# A nanobody against the FliG C-terminal domain-containing protein

The target was the flagellar motor switch protein FliG C-terminal domain-containing protein from a Clostridiales bacterium.

Target sequence, possibly a single domain: MQLDNDTLRKLLELDDESFRSIIRKISIAAGADQAKTEAFASDVSGIKRSLSKMTPAQAEKILNTAGKEKSDEILRIIKGGR

Starting nanobody, numbered sequentially along the chain: EVQLVESGGGLVQAGGSLRLSCAASGRTSIIDAMGWFRQAPGKERTFVARIRWDDGSTYYADSVKGRFTISRDNAKNTVYLQMNSLKPEDTAIYYCAAMRYLSFLQPDIYWGQGTQVTVSS

The predicted pose of the binder on its target:
């Protein structure tokens, strides 16, 4: 499973509430505690802006730091994100 | 690489006010937002407020809206928390946080040492 331009674009095009929901799911899947998850969710537009500056390769490199099982789960969340 | 030093904590009576300060040093150019978290005895550290470094937009936990105000001085790399109408429930160690959004998964967070705020009835 790979993170590509189309997937990243669709993620960035979500409304803020849909994006926040996905970010919470990703944070939980990555093993973050409640404080880190709330910090992450507190600035959805800031996170979107940071993501928009990355290439798919850069974003995939960051995702892969979570390890294979977590990165695969996070990719499923991103691709299935509603 | 980012160091945070809080100040301004102390003992205050209910209904009183305190102003916390947090000065950032080190690689401050990487900071996307700064904020405050607090930890009451026996509880988890919880979010209080954050301010985005580039445009100054703010976000508050519901429990502090209308009573607390977060602000910044970018020239000094410092963030402030003005706490008004303090209640005993606000008693906690207050931690400054600097957030970096480069991580797609979650922000990198740098924590200060904490400053005690005690609100007596």
């Amino acid at each position: 499973m790979q993170l590509d331009n189309d997937t990243l674009r669709k993620l960035l095009e979500l409304d803020d509430e849909s994006f926040r929901s996905i970010i919470r799911k990703i944070s939980i899947a990555a093993g973050a505690d409640q404080a880190k998850t709330e910090a992450f969710a507190s600035d959805v537009s800031g996170i979107k802006r940071s993501l928009s500056k990355m290439t798919p390769a850069q974003a995939e490199k960051i995702l892969n730091t979570a390890g294979k099982e977590k990165s695969d789960e996070i990719l499923r969340i991103i691709k299935g994100g509603r | 690489e980012v160091q945070l030093v809080e100040s301004g904590g102390g003992l205050v009576q209910a209904g009183g006010s305190l102003r916390l300060s947090c000065a950032a040093s080190g690689r401050t150019s990487i900071i996307d937002a700064m904020g405050w978290f607090r930890q009451a005895p026996g509880k988890e550290r919880t979010f209080v407020a954050r301010i985005r470094w580039d445009d100054g937009s703010t976000y508050y936990a519901d429990s502090v809206k209308g009573r607390f105000t977060i602000s910044r001085d970018n020239a000094k790399n410092t963030v402030y928390l003005q706490m008004n109408s303090l209640k005993p429930e606000d008693t906690a160690i207050y931690y400054c946080a600097a957030m970096r959004y480069l991580s797609f998964l979650q922000p990198d967070i740098y924590w200060g040492q904490g400053t005690q705020v005690t609100v007596s009835s």

Every structure and every verdict on binding below came from computation, and none from measurement.

## CDR3 and the helical face of the target

In round 1, R52N/Y101N/F104I/P107Y was a step backward from the starting sequence in predicted binding. Binder Arg52 had formed a salt bridge with target Asp43, which also accepted a hydrogen bond from binder Tyr101. Binder Phe104 had rested against target Ile26 and Leu51, and binder Pro107 against target Phe40. The variant could not be placed reliably on the target, so no single replacement could be blamed.

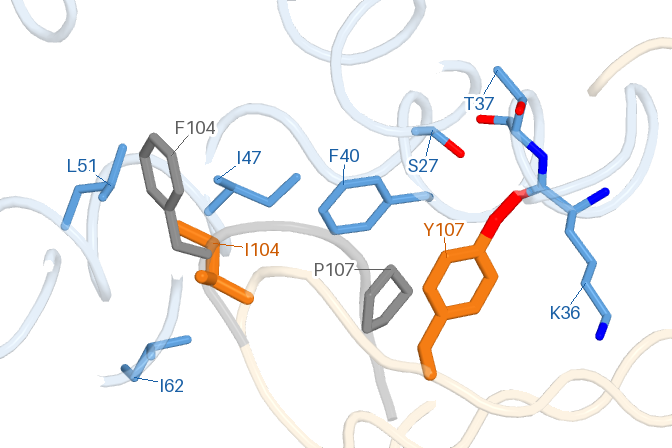
F104I and P107Y are shown near target Phe40, Ile47 and Leu51, with old side chains gray, new ones orange and target residues blue. Here and below, any dashes link polar atoms that lie close in one sampled model; a bond that most other predictions lack is treated as absent in the text.

Round 2 modified the binder through L102E, and its predicted affinity rose. Binder Leu102 had only grazed target Ser50, Met54 and Ile62. The glutamate lay against the latter two and made a hydrogen bond involving the backbone to target Ser50. No salt bridge appeared, suggesting that the gain came from better seating of the loop. This variant became the parent sequence, the basis for further replacements.

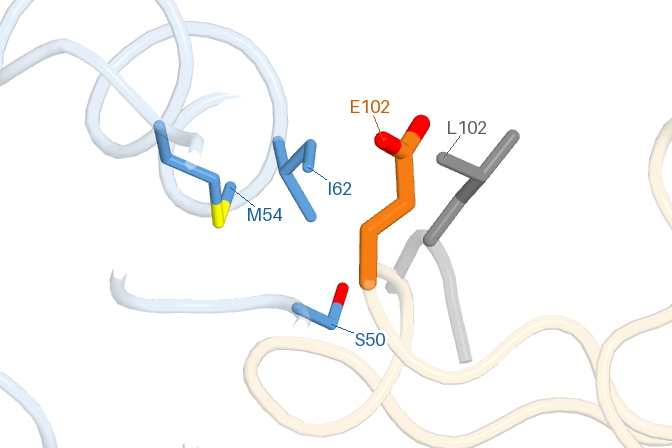
L102E is shown beside target Ser50, Met54 and Ile62.

The binder of round 3, carrying R50T/R52G/L105I/D108M, was predicted to underperform the parent sequence. Binder Arg50 and Arg52 had both formed salt bridges with target Asp43, which neither threonine nor glycine could supply. As the binder shifted, its residue 105 moved from target Ala59 to Ile62 and Leu63, while its Met108 found no lasting partner. New contacts, including a salt bridge from binder Asp55 to target Arg49, apparently did not compensate, and the variant was set aside.

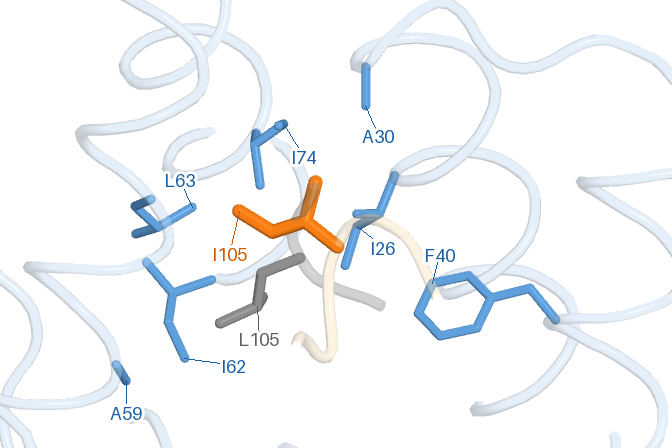
L105I is shown among target Ala59, Ile62, Leu63 and Ile74.

In round 4, S103N/P107L appeared beneficial to modelled binding. Binder Ser103 had scarcely reached target Phe40, whereas the asparagine lay against target Ile62. At binder position 107, proline had touched target Ser27, Ala32 and Phe40, and leucine instead covered target Lys36, Ala39 and Phe40, a helical surface suited to a branched nonpolar side chain. The binder also shifted, its Tyr59 gaining a hydrogen bond to target Arg20 as its Arg52 lost one to target Ser45. Both replacements were carried forward, their separate contributions unknown.

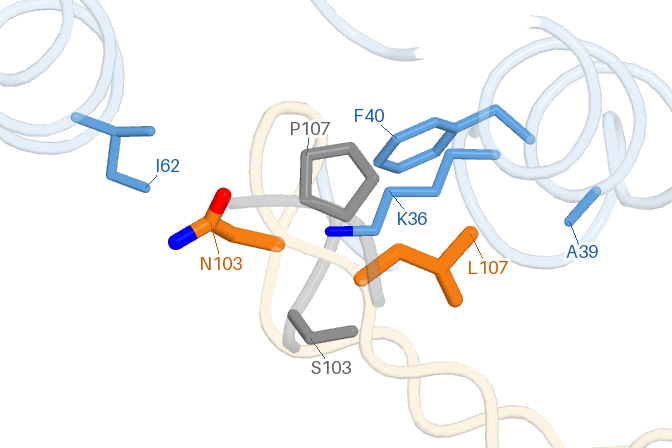
P107L and S103N are shown with target Lys36, Ala39, Phe40 and Ile62, the old binder laid onto the new pose.

The N103H form of round 5 was predicted to perform worse than the parent sequence. Histidine touched target Ile62 just as asparagine had, so the local contact did not explain the decline. Elsewhere, binder Leu105 lost target Ile74 and binder Ile109 lost target Ala35, although binder Leu107 gained a backbone hydrogen bond with target Lys36. The larger ring may have nudged the loop, and asparagine was retained.

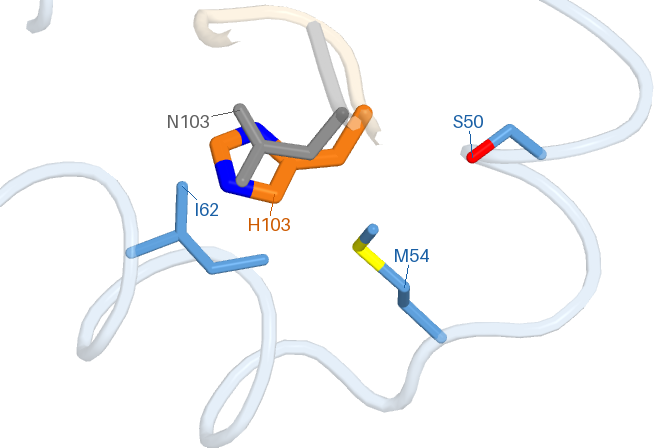
N103H is shown near target Ser50, Met54 and Ile62.

In computed binding, round 6, R50F/F104L/L105R/L107D, was a large step backward. In the parent sequence, binder Phe104 and Leu105 had shared a nonpolar patch including target Leu51, Ile62, Leu63 and Ile74, and binder Arg50 had hydrogen-bonded to the backbone of target Ser42. No trustworthy complex emerged. Burying charges in place of binder Leu105 and Leu107 was a plausible cost, although the other replacements could also have contributed.

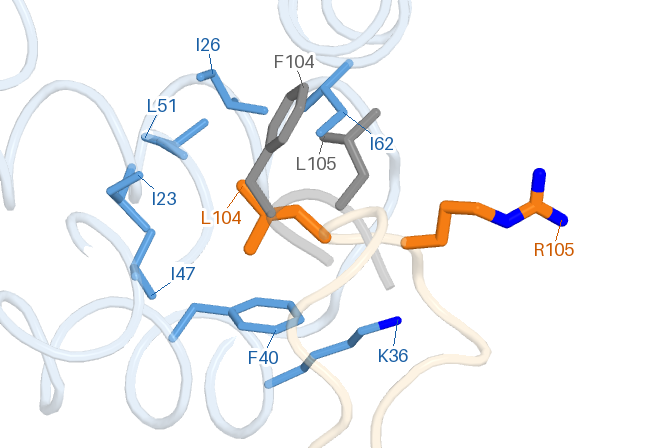
F104L and L105R are shown with target Ile26, Phe40, Leu51 and Ile62.

## Around target Asp43 and the rim of the interface

Round 7 introduced D55E/Y101L, and predicted affinity held steady. Binder Asp55 had hardly reached target Arg49, whereas the longer glutamate formed a salt bridge with it. Binder Tyr101 had hydrogen-bonded to target Ser42 and the backbone of target Ala39. Leucine gave up those bonds and nestled against target Phe40, Gly46 and Ile47. Gains and losses may have cancelled, and the parent sequence stood.

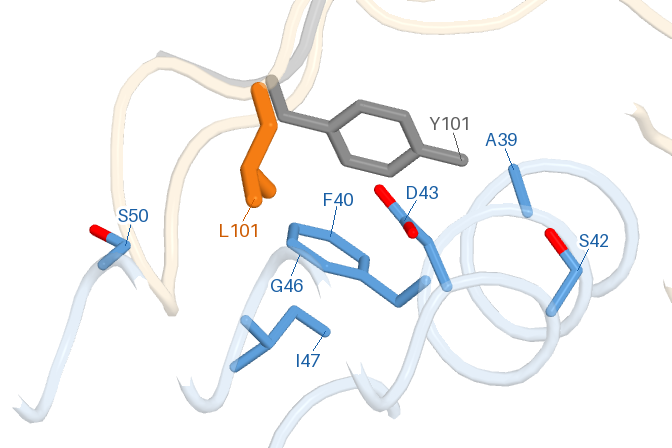
Y101L is shown among target Ala39, Phe40, Ser42, Gly46 and Ile47.

Carrying R50S/Y59E/N103Y/L107E, the binder of round 8 fell far short of the parent sequence in predicted binding. The replacements removed binder Arg50 and Tyr59, the hydrogen-bond partners of target Ser42 and Arg20, and enlarged the residue facing target Ile62. They also put a carboxylate where binder Leu107 had covered target Ala39 and Phe40, probably a poor setting for a charge. Without a dependable model of the complex, the causes could not be separated.

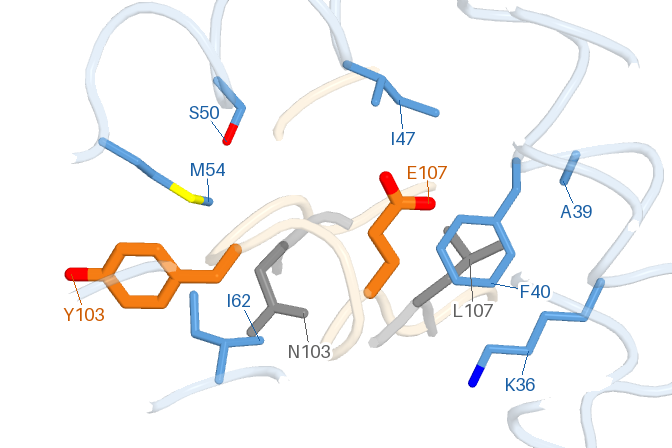
L107E and N103Y are shown near target Lys36, Ala39, Phe40 and Ile62.

In round 9, R52N/Y101W appeared strongly detrimental to modelled binding. Binder Arg52 and Tyr101 had both touched target Asp43, and the variant had no well-defined bound arrangement. Asparagine could not preserve the salt bridge, and tryptophan may have been too bulky for the site. As in rounds 1 and 3, removal of binder Arg52 accompanied a decline without being tested alone.

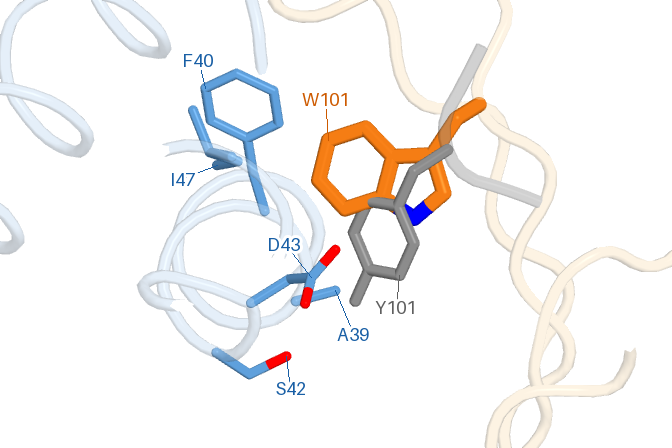
Y101W is shown beside target Ala39, Phe40, Ser42 and Asp43.

The A33S/Q106Y form of round 10 was computed to perform on a par with the parent sequence. Neither alanine nor serine at binder position 33, in CDR1, kept steady contact with the target. Binder Gln106 had brushed target Phe40, and tyrosine formed a hydrogen bond to target Thr65. Other contacts were exchanged, with binder Arg52 regaining target Ser45 and binder Leu107 losing target Ala39. The pair was not adopted.

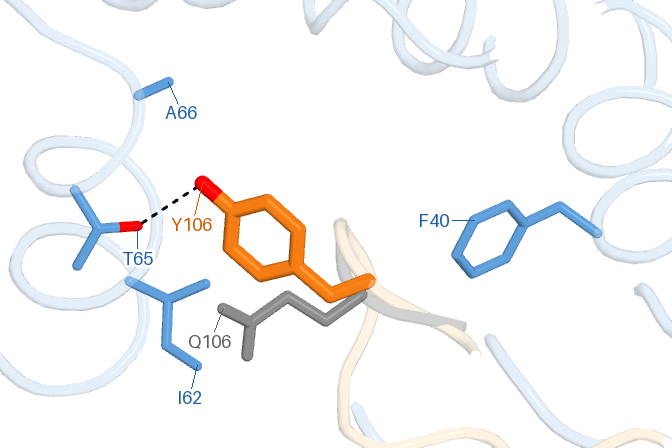
Q106Y is shown with target Phe40, Ile62, Thr65 and Ala66.

In round 11, A33S/W53L/G56P/Y101L was an improvement over the parent sequence in predicted binding. Leucine at binder position 101 again traded the hydrogen bonds of tyrosine for a fit against target Phe40, Gly46 and Ile47. Binder Ser33 just reached target Asp43, against which binder Arg50 now packed, and binder Phe37 gained target Ala39.

Binder positions 53 and 56 had no lasting contact before or after, although proline may have stiffened CDR2. Because A33S and Y101L had each appeared in a neutral round, the contacts alone did not explain the gain. All four replacements entered the parent sequence.

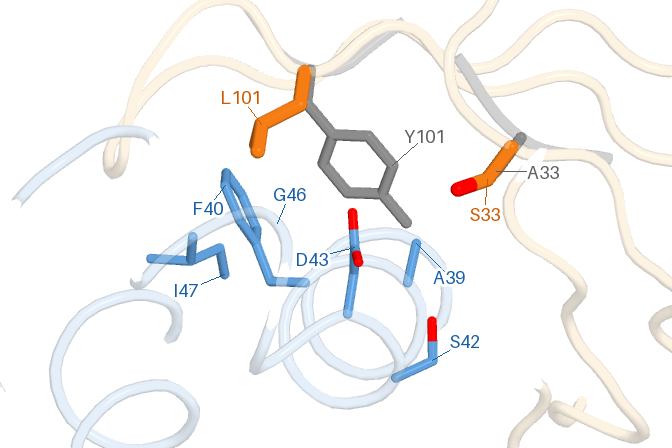
Y101L and A33S are shown near target Phe40, Asp43, Gly46 and Ile47.

## The CDR3 tip and the patch around target Ile62

Round 12 altered the binder through S33Y/Y59Q/F104M/L105Y, and its expected affinity fell sharply. Binder Tyr59 had hydrogen-bonded to target Arg20, while binder Phe104 and Leu105 had both pressed against target Ile62 and Leu63. The variant yielded no reliable placement. Crowding by the new tyrosines and loss of the old aromatic rings were both possible causes.

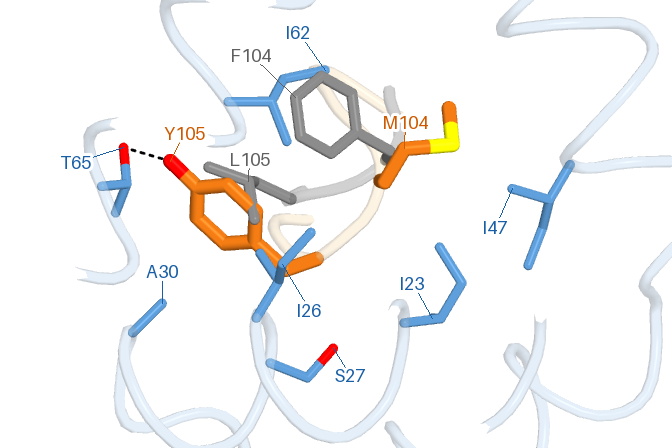
L105Y and F104M are shown among target Ile23, Ile26, Ile47 and Ile62.

The binder of round 13, carrying R100K/Q106Y, matched the parent sequence in predicted binding. Neither basic residue at binder position 100 engaged the target steadily. Binder Tyr106 lay against target Thr65 and hydrogen-bonded to it, where glutamine had only skimmed target Phe40. The added contact again brought no evident advantage, and neither replacement was kept.

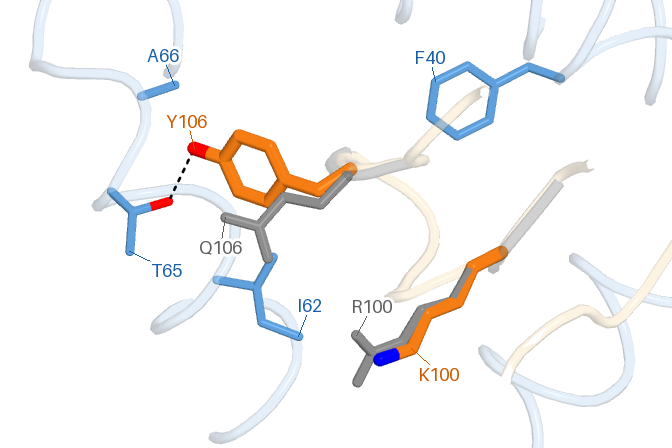
Q106Y and R100K are shown with target Phe40, Ile62 and Thr65.

In round 14, F104K/L107A appeared detrimental to computed binding. Binder Phe104 had contacted target Leu51, Ala59, Ile62 and Leu63, whereas lysine made only glancing contact with target Phe40 and Ile62. Binder Ala107 still touched target Ala39 and Phe40 but lacked the backbone hydrogen bond with target Lys36. Vacating the nonpolar patch was a likely cost, though the smaller alanine may have added to it.

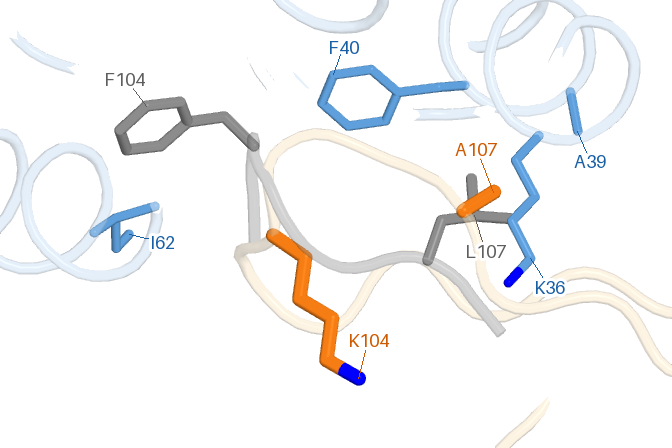
F104K and L107A are shown with target Lys36, Ala39, Phe40 and Ile62, the old binder superimposed on the new pose.

The F104V/L105F form of round 15 was predicted to perform far worse than the parent sequence. Binder Val104 touched target Ser50, Leu51 and Met54 but no longer reached target Ala59, Ile62 or Leu63. Binder Phe105 kept target Ile62 and Leu63 but lost target Ile74. Binder Leu101 also slipped from target Gly46, and binder Trp111 from target Ala35. Since both replacements were nonpolar, the patch seemed to select for shape as well as hydrophobicity.

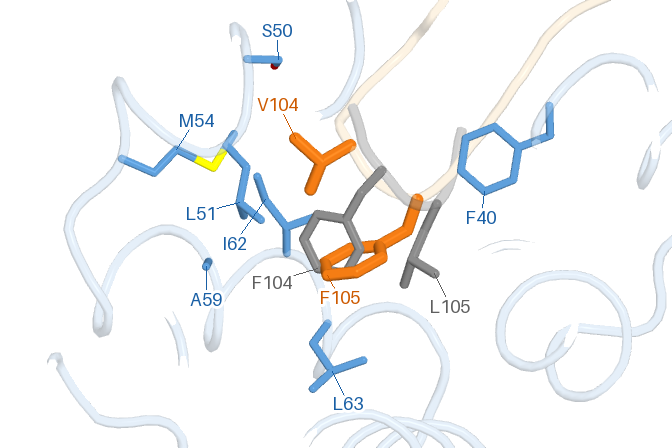
L105F and F104V are shown among target Leu51, Met54, Ala59, Ile62 and Leu63.

In round 16, Q106Y alone was neither a gain nor a loss in predicted binding. Tyrosine once more replaced a faint contact with target Phe40 by packing and a hydrogen bond at target Thr65. Such a bond may do little more than repay the loss of bonds to water, which would fit all three rounds containing this replacement. The parent sequence was unchanged.

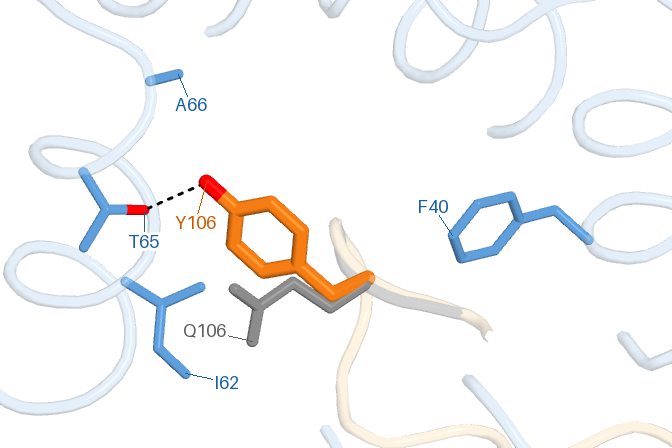
Q106Y is shown beside target Phe40, Ile62, Thr65 and Ala66.

## The interface as a whole

The best design was that of round 11, which carried A33S/W53L/G56P/Y101L/L102E/S103N/P107L. Its interface was modelled with confidence, and it was predicted to bind far better than the starting nanobody.

Final sequence: EVQLVESGGGLVQAGGSLRLSCAASGRTSIIDSMGWFRQAPGKERTFVARIRLDDPSTYYADSVKGRFTISRDNAKNTVYLQMNSLKPEDTAIYYCAAMRLENFLQLDIYWGQGTQVTVSS

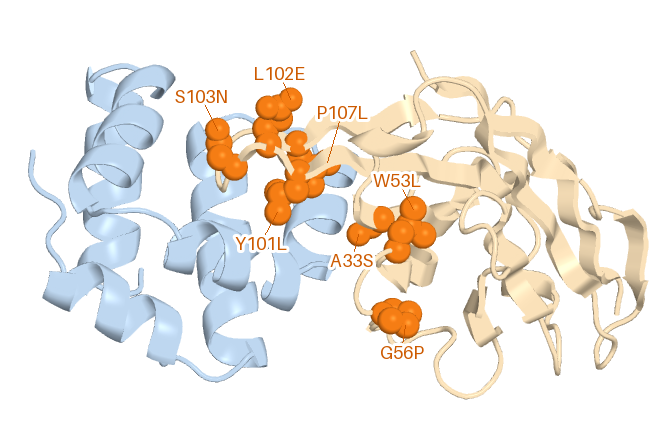
The whole final complex is shown with the target pale blue, the binder pale orange and the side chains that differ from the start as orange spheres.

The predictions favored a CDR3 with well-fitted nonpolar side chains. Binder Phe104 and Leu105 covered the patch formed by target Leu51, Ala59, Ile62, Leu63 and Ile74, while binder Leu101 and Leu107 both met target Phe40. Asparagine was preferred to histidine at binder position 103. Glutamate was preferred to leucine at binder position 102, although its contacts did not persist in the final model.

Beside this core, the favored designs paired opposite charges, setting binder Arg50 and Arg52 against target Asp43, and binder Asp54 and Asp55 against target Arg49. Binder Tyr59 hydrogen-bonded to target Arg20, and the framework aromatics Phe37, Phe47 and Trp111 lay along the target helix from Ala35 to Ser42.

The predictions disfavored variants that removed either of those arginines, placed charges at binder positions 104, 105 or 107, or reshaped the binder's Phe104 and Leu105 pair, although all of this evidence came from combined replacements. An extra hydrogen bond to target Thr65 was tolerated but brought no predicted gain.